# Side-chain changes in a nanobody designed against a polyketide cyclase

The target was a protein annotated as polyketide cyclase / dehydrase and lipid transport.

Target sequence: MKDSRIDVVDETFVDAPPAVIRERVGDEAWAQQVWPHVRREVVRDRGVKGIRWAVTGQVSGEMEVWIEPWWDGAIVHHYLRGHRQPGAPRDVATRHTLRWKRAVHGLKDGLEGNSL

Starting nanobody, numbered sequentially along the chain: QVQLQESGGGLVQAGGSLRLSCAASGGTISDYHMAWFRQAPGKAREFAAGIYAEDGSTDYEDSVKGRFTISRDNAKNTMYLQMNSLKPEDTAVYYCAARFGGWQIDLSDQSIFRYWGKGTQVTVSS

Predicted starting complex, target first:
């Protein structure tokens, strides 16, 4: 039980308007690419402020993205809290973090014009 | 970016009352979990009271429950701590803190707070 606990936390600045970031994070195709290892059910949708999901699959728990306005952009807060499920990789938290960091950096590059 | 400034500290006799204020700029306080922490001389900083973003539900350290009331005035963008029945052991520097809120978190975990005020001294004489 103790070894199954998942607690992923990340904060990344993205130089884009909160509304644009929210639209990308809420896109189902994007979300499915970032989080293929869980099913997501929306628990709370706060519009441009973010979204919270209940998750099942490799991790059972809660996942969130919150978008804090910061100058001309935003700090994007990401959390995954819960328990690794039977049959999931023992390094699921690390894999999740790497997927998220790749996705938010890709989002950052595209929204900030770096991927033109 | 959020900036926090405490006020309302001072010297008061035991049994007295004070109201601390935490004025915020650079953000709307209802979007933030906010809390008061206090640090007595030579001791670790400890949680006193907190208020959650959005729904405004509150949490208190056991030693202040029933004596302290945390509240906020969204129109003034200010959080308050009403401290009644003050005791000498309440003597401390009181800090306000804020974190952009999304989920229910442990408000007593000071490591989650990004923004901090400089503190205001409360001294309770016997």

All structures and effects described here were predicted by a model, and binding was never measured.

## Round 1: E to V at position 54, F to V at position 100

The binder's E54, in CDR2, formed salt bridges with target R44 and R46, while F100, in CDR3, lay against target W66, I67, E68 and H77. With valine at both positions, the design ranked far lower than the start, which remained the working design. The model could not place the variant reliably. A charge and a broad aromatic surface had been removed together, so neither loss could be singled out.

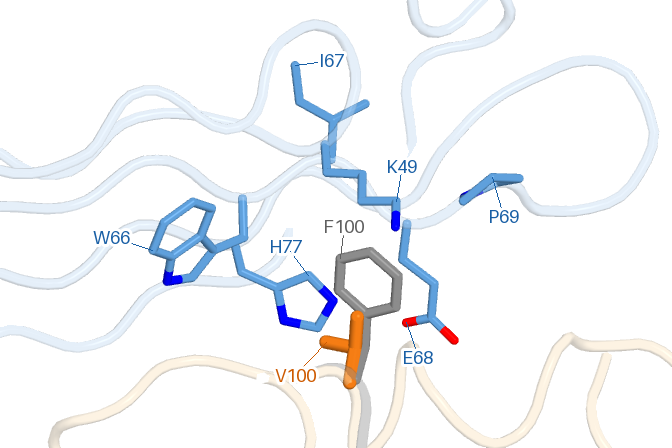
F to V at position 100, overlaid on the earlier pose beside target W66, I67, E68 and H77, with the old side chain gray, the new one orange and target residues blue. The close-ups each come from a single predicted structure, whose polar contacts are dashed; a bond that most other predictions lack is treated as absent in the text.

## Round 2: R to D at position 99

R99, in the binder's CDR3, paired with target E11 and both contacted and hydrogen-bonded to target Y79. Aspartate was predicted to weaken binding greatly and was dropped. No dependable binding mode emerged, probably because the change replaced an attraction to E11 with repulsion between acids.

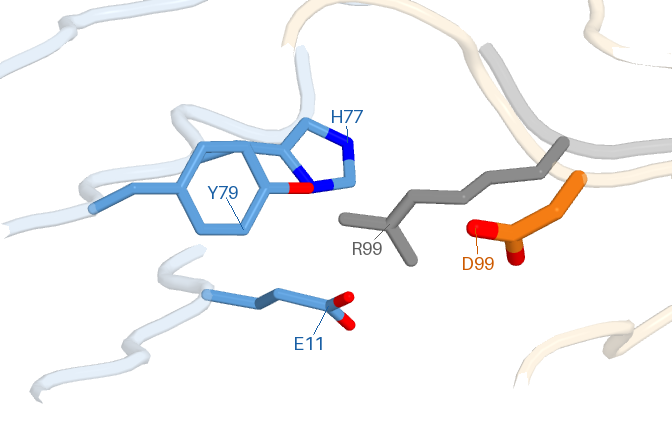
R to D at position 99, with target E11, H77 and Y79.

## Round 3: E to I at position 54

The binder's E54, the salt-bridge partner of target R44 and R46, was now changed alone. The ranking was essentially unchanged, and glutamate was retained. Isoleucine only grazed target R44, R46 and W66. The salt bridges therefore seemed dispensable, which pointed to position 100 as the likelier source of the loss in round 1.

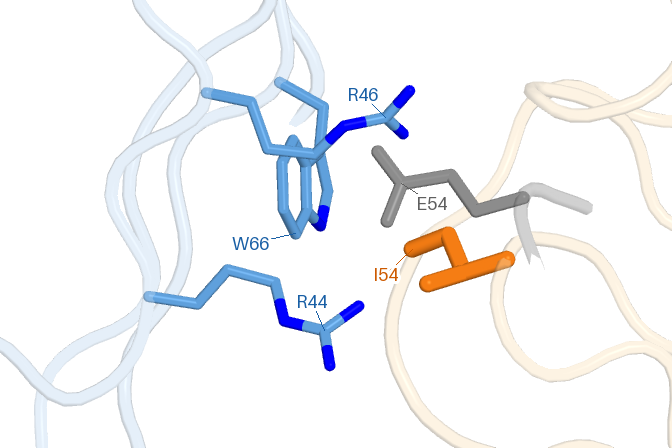
E to I at position 54, with target R44, R46 and W66.

## Round 4: R to K at position 99

The binder's R99, which engaged target E11 and Y79, was replaced by the other strongly basic residue. Lysine was predicted to improve binding and entered the working design. It kept the salt bridge to E11 without arginine's close contact with Y79. Together with round 2, this suggested that positive charge was what mattered, although the contacts did not explain lysine's advantage.

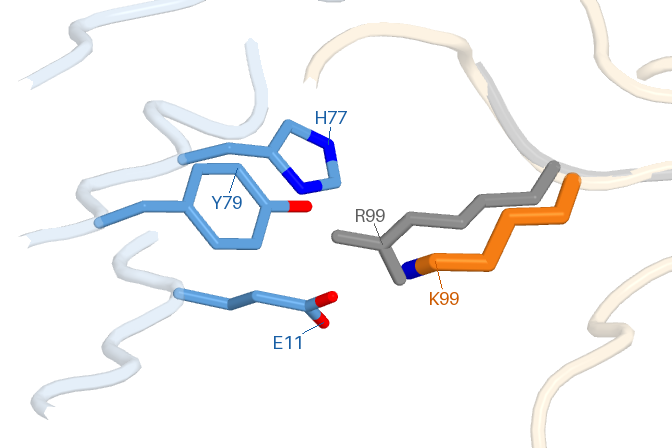
R to K at position 99, with target E11, H77 and Y79.

## Round 5: G to K at position 101

G101, in the binder's CDR3, made only marginal contact with target W66. The calculation strongly disfavored lysine, and the change was discarded. The variant's placement was uncertain, but a positive charge near target R46 and K49 would plausibly have been repelled.

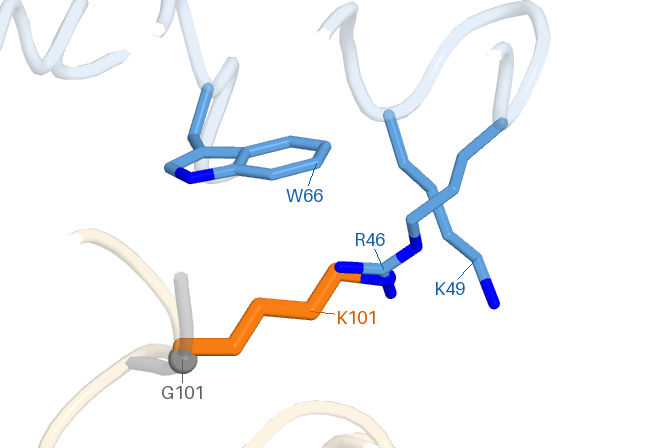
G to K at position 101, overlaid on the earlier pose beside target R46, K49 and W66.

## Round 6: Y to F at position 115

The binder's Y115, at the end of CDR3, hydrogen-bonded to target E68 and rested against target W70. Phenylalanine ranked lower and was not kept. It preserved the W70 contact, but E68 lost its hydrogen bonds from both this position and binder Y32, gaining a salt bridge from binder R114 instead. The contacts alone did not show why this exchange was unfavorable.

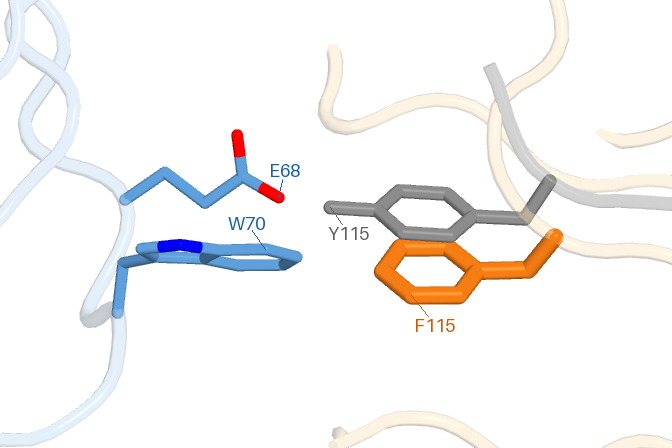
Y to F at position 115, with target E68 and W70.

## Round 7: G to Q at position 101, W to R at position 103

In CDR3, G101 skimmed target W66, and W103 covered target E62, E64, Y79 and R81, with a backbone hydrogen bond to E64. The pair of changes was predicted to strengthen binding, and both joined the working design.

Q101 lay against W66 and hydrogen-bonded to target R46, as a neutral amide can without the repulsion expected for lysine. R103 kept the backbone bond and still touched R81, despite their shared positive charge. Binder Q104 gained a backbone hydrogen bond to R81, while binder G102 lost one to target R52. Glutamine's new contacts offered a plausible explanation, but neither change was tested alone.

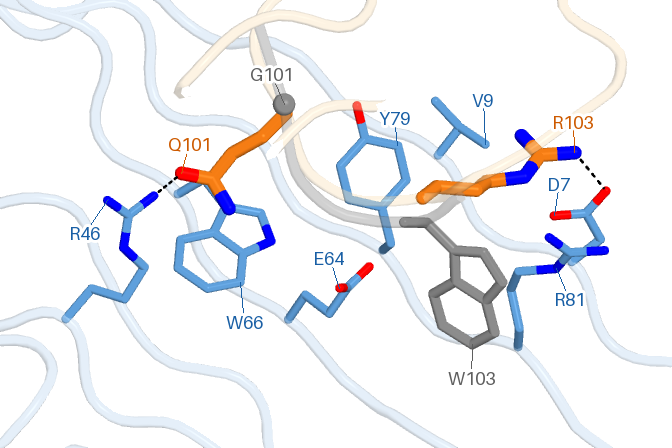
G to Q at position 101 and W to R at position 103, with target D7, R46, E64, W66 and R81.

## Round 8: D to F at position 31

D31, in the binder's CDR1, formed salt bridges with target R46 and K49. Phenylalanine was predicted to impair binding severely, so aspartate stayed. The model settled on no clear arrangement, presumably because a bulky, uncharged ring could not stand in for an acid at this basic patch.

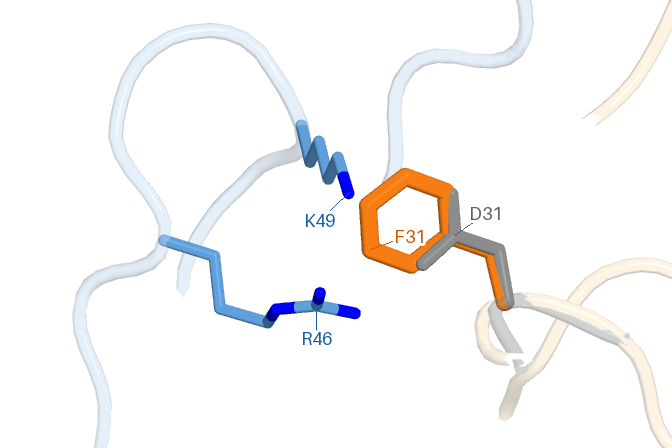
D to F at position 31, overlaid on the earlier pose beside target R46 and K49.

## Round 9: G to Y at position 102

The binder's G102, in CDR3, sat in light contact with target E64, W66 and Y79. Tyrosine ranked far lower and was set aside. Despite its size, it only brushed E64 and W66, and the hydrogen bonds from binder K99 to target Y79 and from binder Q104 to target R81 disappeared. The loop may have needed glycine's small size or backbone freedom here.

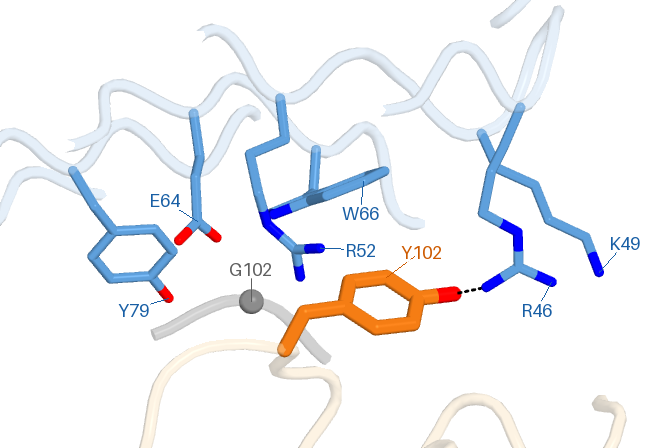
G to Y at position 102, with target E64, W66 and Y79.

## Round 10: F to H at position 100, Q to A at position 101

The binder's F100 contacted target W66, I67, E68 and H77, and its neighbor Q101 engaged target R46 and W66. The combination was heavily disfavored by the calculation and was not adopted. No trustworthy complex was obtained. Histidine is smaller and more polar than phenylalanine, and alanine has no side-chain group for hydrogen bonding, so either could have contributed.

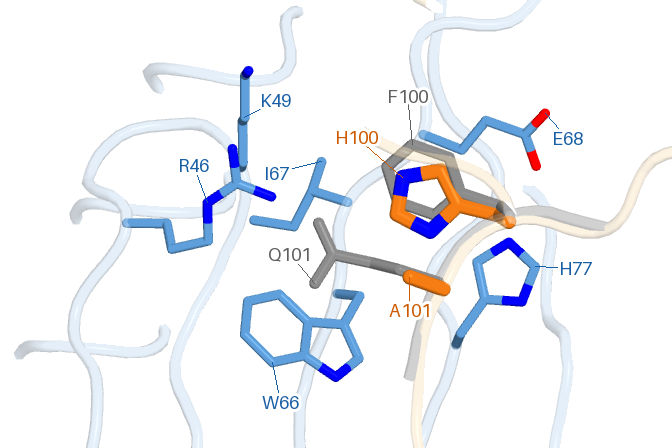
F to H at position 100 and Q to A at position 101, overlaid on the earlier pose beside target R46, W66, E68 and H77.

## Round 11: I to F at position 105

I105, in the binder's CDR3, had only a glancing contact with target R81. Phenylalanine was predicted to strengthen binding greatly and became part of the working design. Its ring settled against target Y79. This aromatic contact apparently outweighed the loss of packing between binder Y32 and target E68, and of the hydrogen bonds from K99 to Y79 and from Q104 to R81.

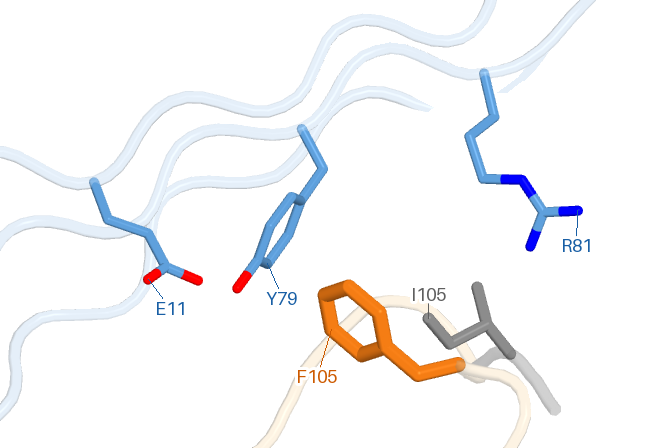
I to F at position 105, with target E11, Y79 and R81.

## Round 12: Y to F at position 32, Q to L at position 101

The binder's Y32, in CDR1, hydrogen-bonded to target E68, and Q101 did the same with target R46 while touching W66. The double change ranked far lower and was rejected. The variant could not be positioned with confidence. Each replacement kept roughly the original size but removed a polar group, suggesting that at least one of those groups mattered.

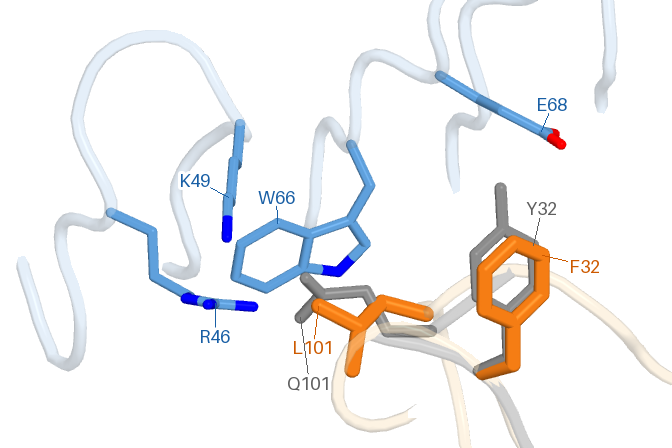
Y to F at position 32 and Q to L at position 101, overlaid on the earlier pose beside target R46, W66 and E68.

## Round 13: Y to K at position 32, F to N at position 100

Both binder residues met target E68, Y32 through a hydrogen bond and F100 as part of its contact with W66, I67 and H77. A large weakening of binding was predicted, and the working design stood. The binding mode was unresolved. Lysine could in principle have paired with E68, but asparagine was probably a poor substitute for the ring, and their effects could not be separated.

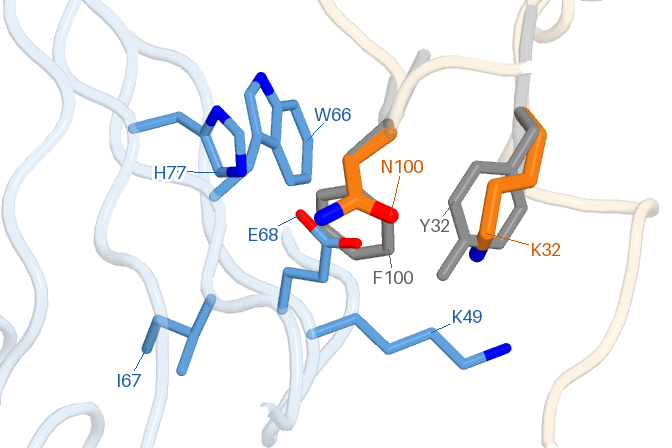
Y to K at position 32 and F to N at position 100, overlaid on the earlier pose beside target W66, I67, E68 and H77.

## Round 14: F to L at position 100

The binder's F100, lying against target W66, I67, E68 and H77, was changed on its own. Leucine was strongly disfavored by the calculation and was not carried forward. Even this hydrophobic replacement yielded no reliable complex, implying that the site needed phenylalanine's size and flat face as well as its nonpolar character.

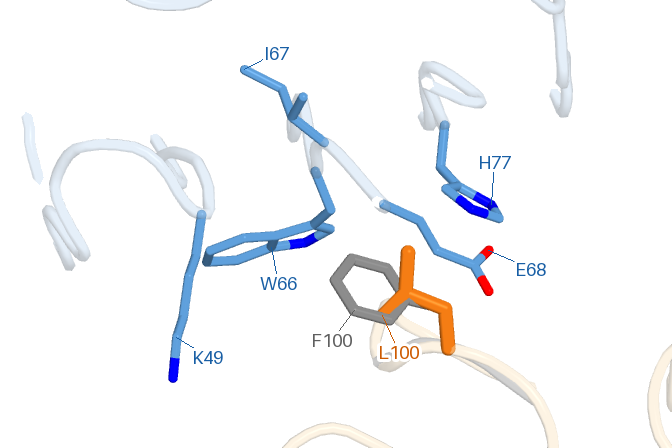
F to L at position 100, overlaid on the earlier pose beside target W66, I67, E68 and H77.

## Round 15: Y to F at position 32, Y to R at position 115

Both binder tyrosines hydrogen-bonded to target E68, and Y115 also leaned against it. Replacing them was predicted to impair binding sharply, and both were retained. The model gave no dependable placement. Losing the hydroxyls, or accommodating arginine next to binder R114, might have been responsible.

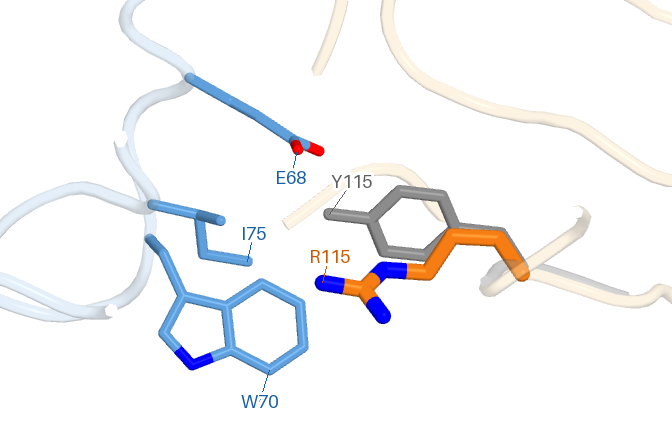
Y to R at position 115, overlaid on the earlier pose beside target E68, W70 and I75.

## Round 16: Y to L at position 115

The binder's Y115, which touched and hydrogen-bonded to target E68, was next replaced alone. The design ranked about level with the working design, which kept its tyrosine. Leucine contacted target W70, and as in round 6, binder Y32 lost its bond to E68 while binder R114 gained a salt bridge there. The tyrosine hydrogen bonds thus appeared replaceable, though the contacts left unexplained why phenylalanine had carried a cost and leucine did not.

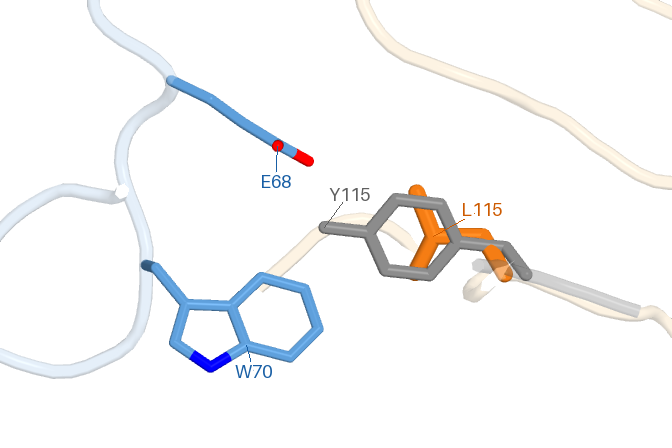
Y to L at position 115, with target E68 and W70.

## Round 17: F to M at position 100, G to P at position 102

The binder's F100 spanned target W66, I67, E68 and H77, while G102 lightly touched target E64, W66 and Y79. The variant ranked far lower, and neither change was kept.

Methionine reached only W66 and E68, whereas proline fitted against E64, W66, H77 and Y79. Target R46 lost its salt bridge with binder D31 and its hydrogen bond with Q101, and the bond from Y32 to E68 also broke. Proline's added contact evidently did not compensate. Either the missing aromatic ring or a stiffened loop could have caused the disruption.

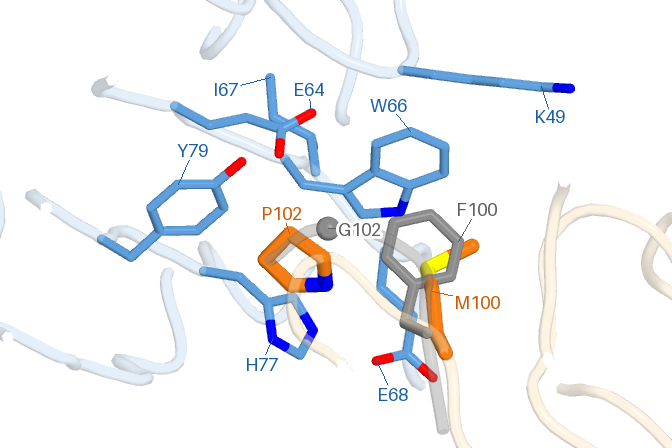
F to M at position 100 and G to P at position 102, with target E64, W66, E68, H77 and Y79.

## Round 18: D to I at position 31, F to L at position 105

The binder's D31 paired with target R46 and K49, and F105 rested on target Y79. The calculation disfavored the two changes by a wide margin, and they were discarded. No credible complex was modelled. Rounds 8 and 11 suggested that both the acid and the ring were useful, but their shares of this loss were unknown.

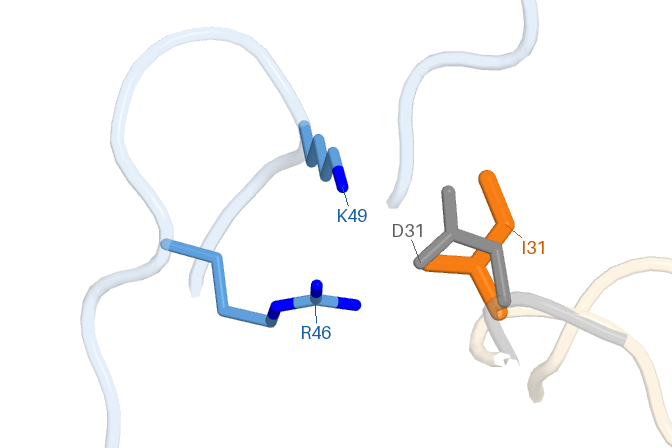
D to I at position 31, overlaid on the earlier pose beside target R46 and K49.

## The resulting design and the target's preferences

The highest-ranking design was that of round 11, which carried R to K at position 99, G to Q at position 101, W to R at position 103 and I to F at position 105. It ranked far higher than the start, and its interface was predicted with confidence.

Final sequence: QVQLQESGGGLVQAGGSLRLSCAASGGTISDYHMAWFRQAPGKAREFAAGIYAEDGSTDYEDSVKGRFTISRDNAKNTMYLQMNSLKPEDTAVYYCAAKFQGRQFDLSDQSIFRYWGKGTQVTVSS

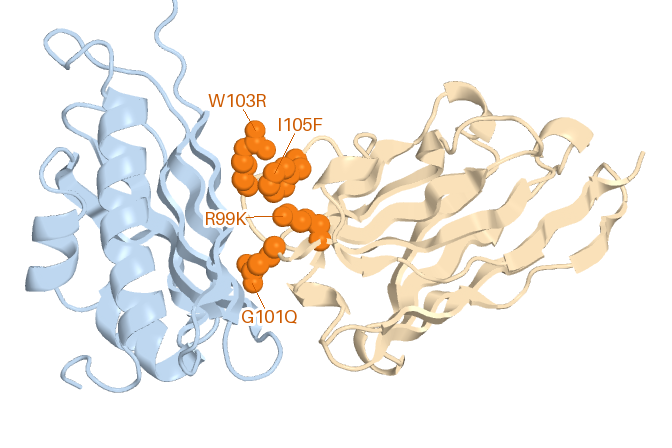
The final complex, with the target pale blue, the binder pale orange and the side chains that differ from the start as orange spheres.

The predictions favored aromatic rings from CDR3 against the target's strands: F100 over W66, I67, E68 and H77, and F105 against Y79. Every variant lacking F100 ranked far lower, although only leucine was tested alone.

Around these rings, they favored complementary charges, with a base at binder position 99, preferably lysine, facing target E11, and an acid at position 31 facing target R46 and K49. Neutral, polar Q101 suited R46 and W66, and in the final model R103 formed a salt bridge with target D7, but these two were supported only as a pair. Glycine was preferred at position 102. Binder Y32 and Y115 hydrogen-bonded to target E68, although Y32 was never changed alone and position 115 tolerated leucine. Position 54 tolerated isoleucine.

The calculation argued against an acid at position 99, lysine at 101, tyrosine at 102, phenylalanine at 31 or 115, and any of the tested replacements for the ring at position 100.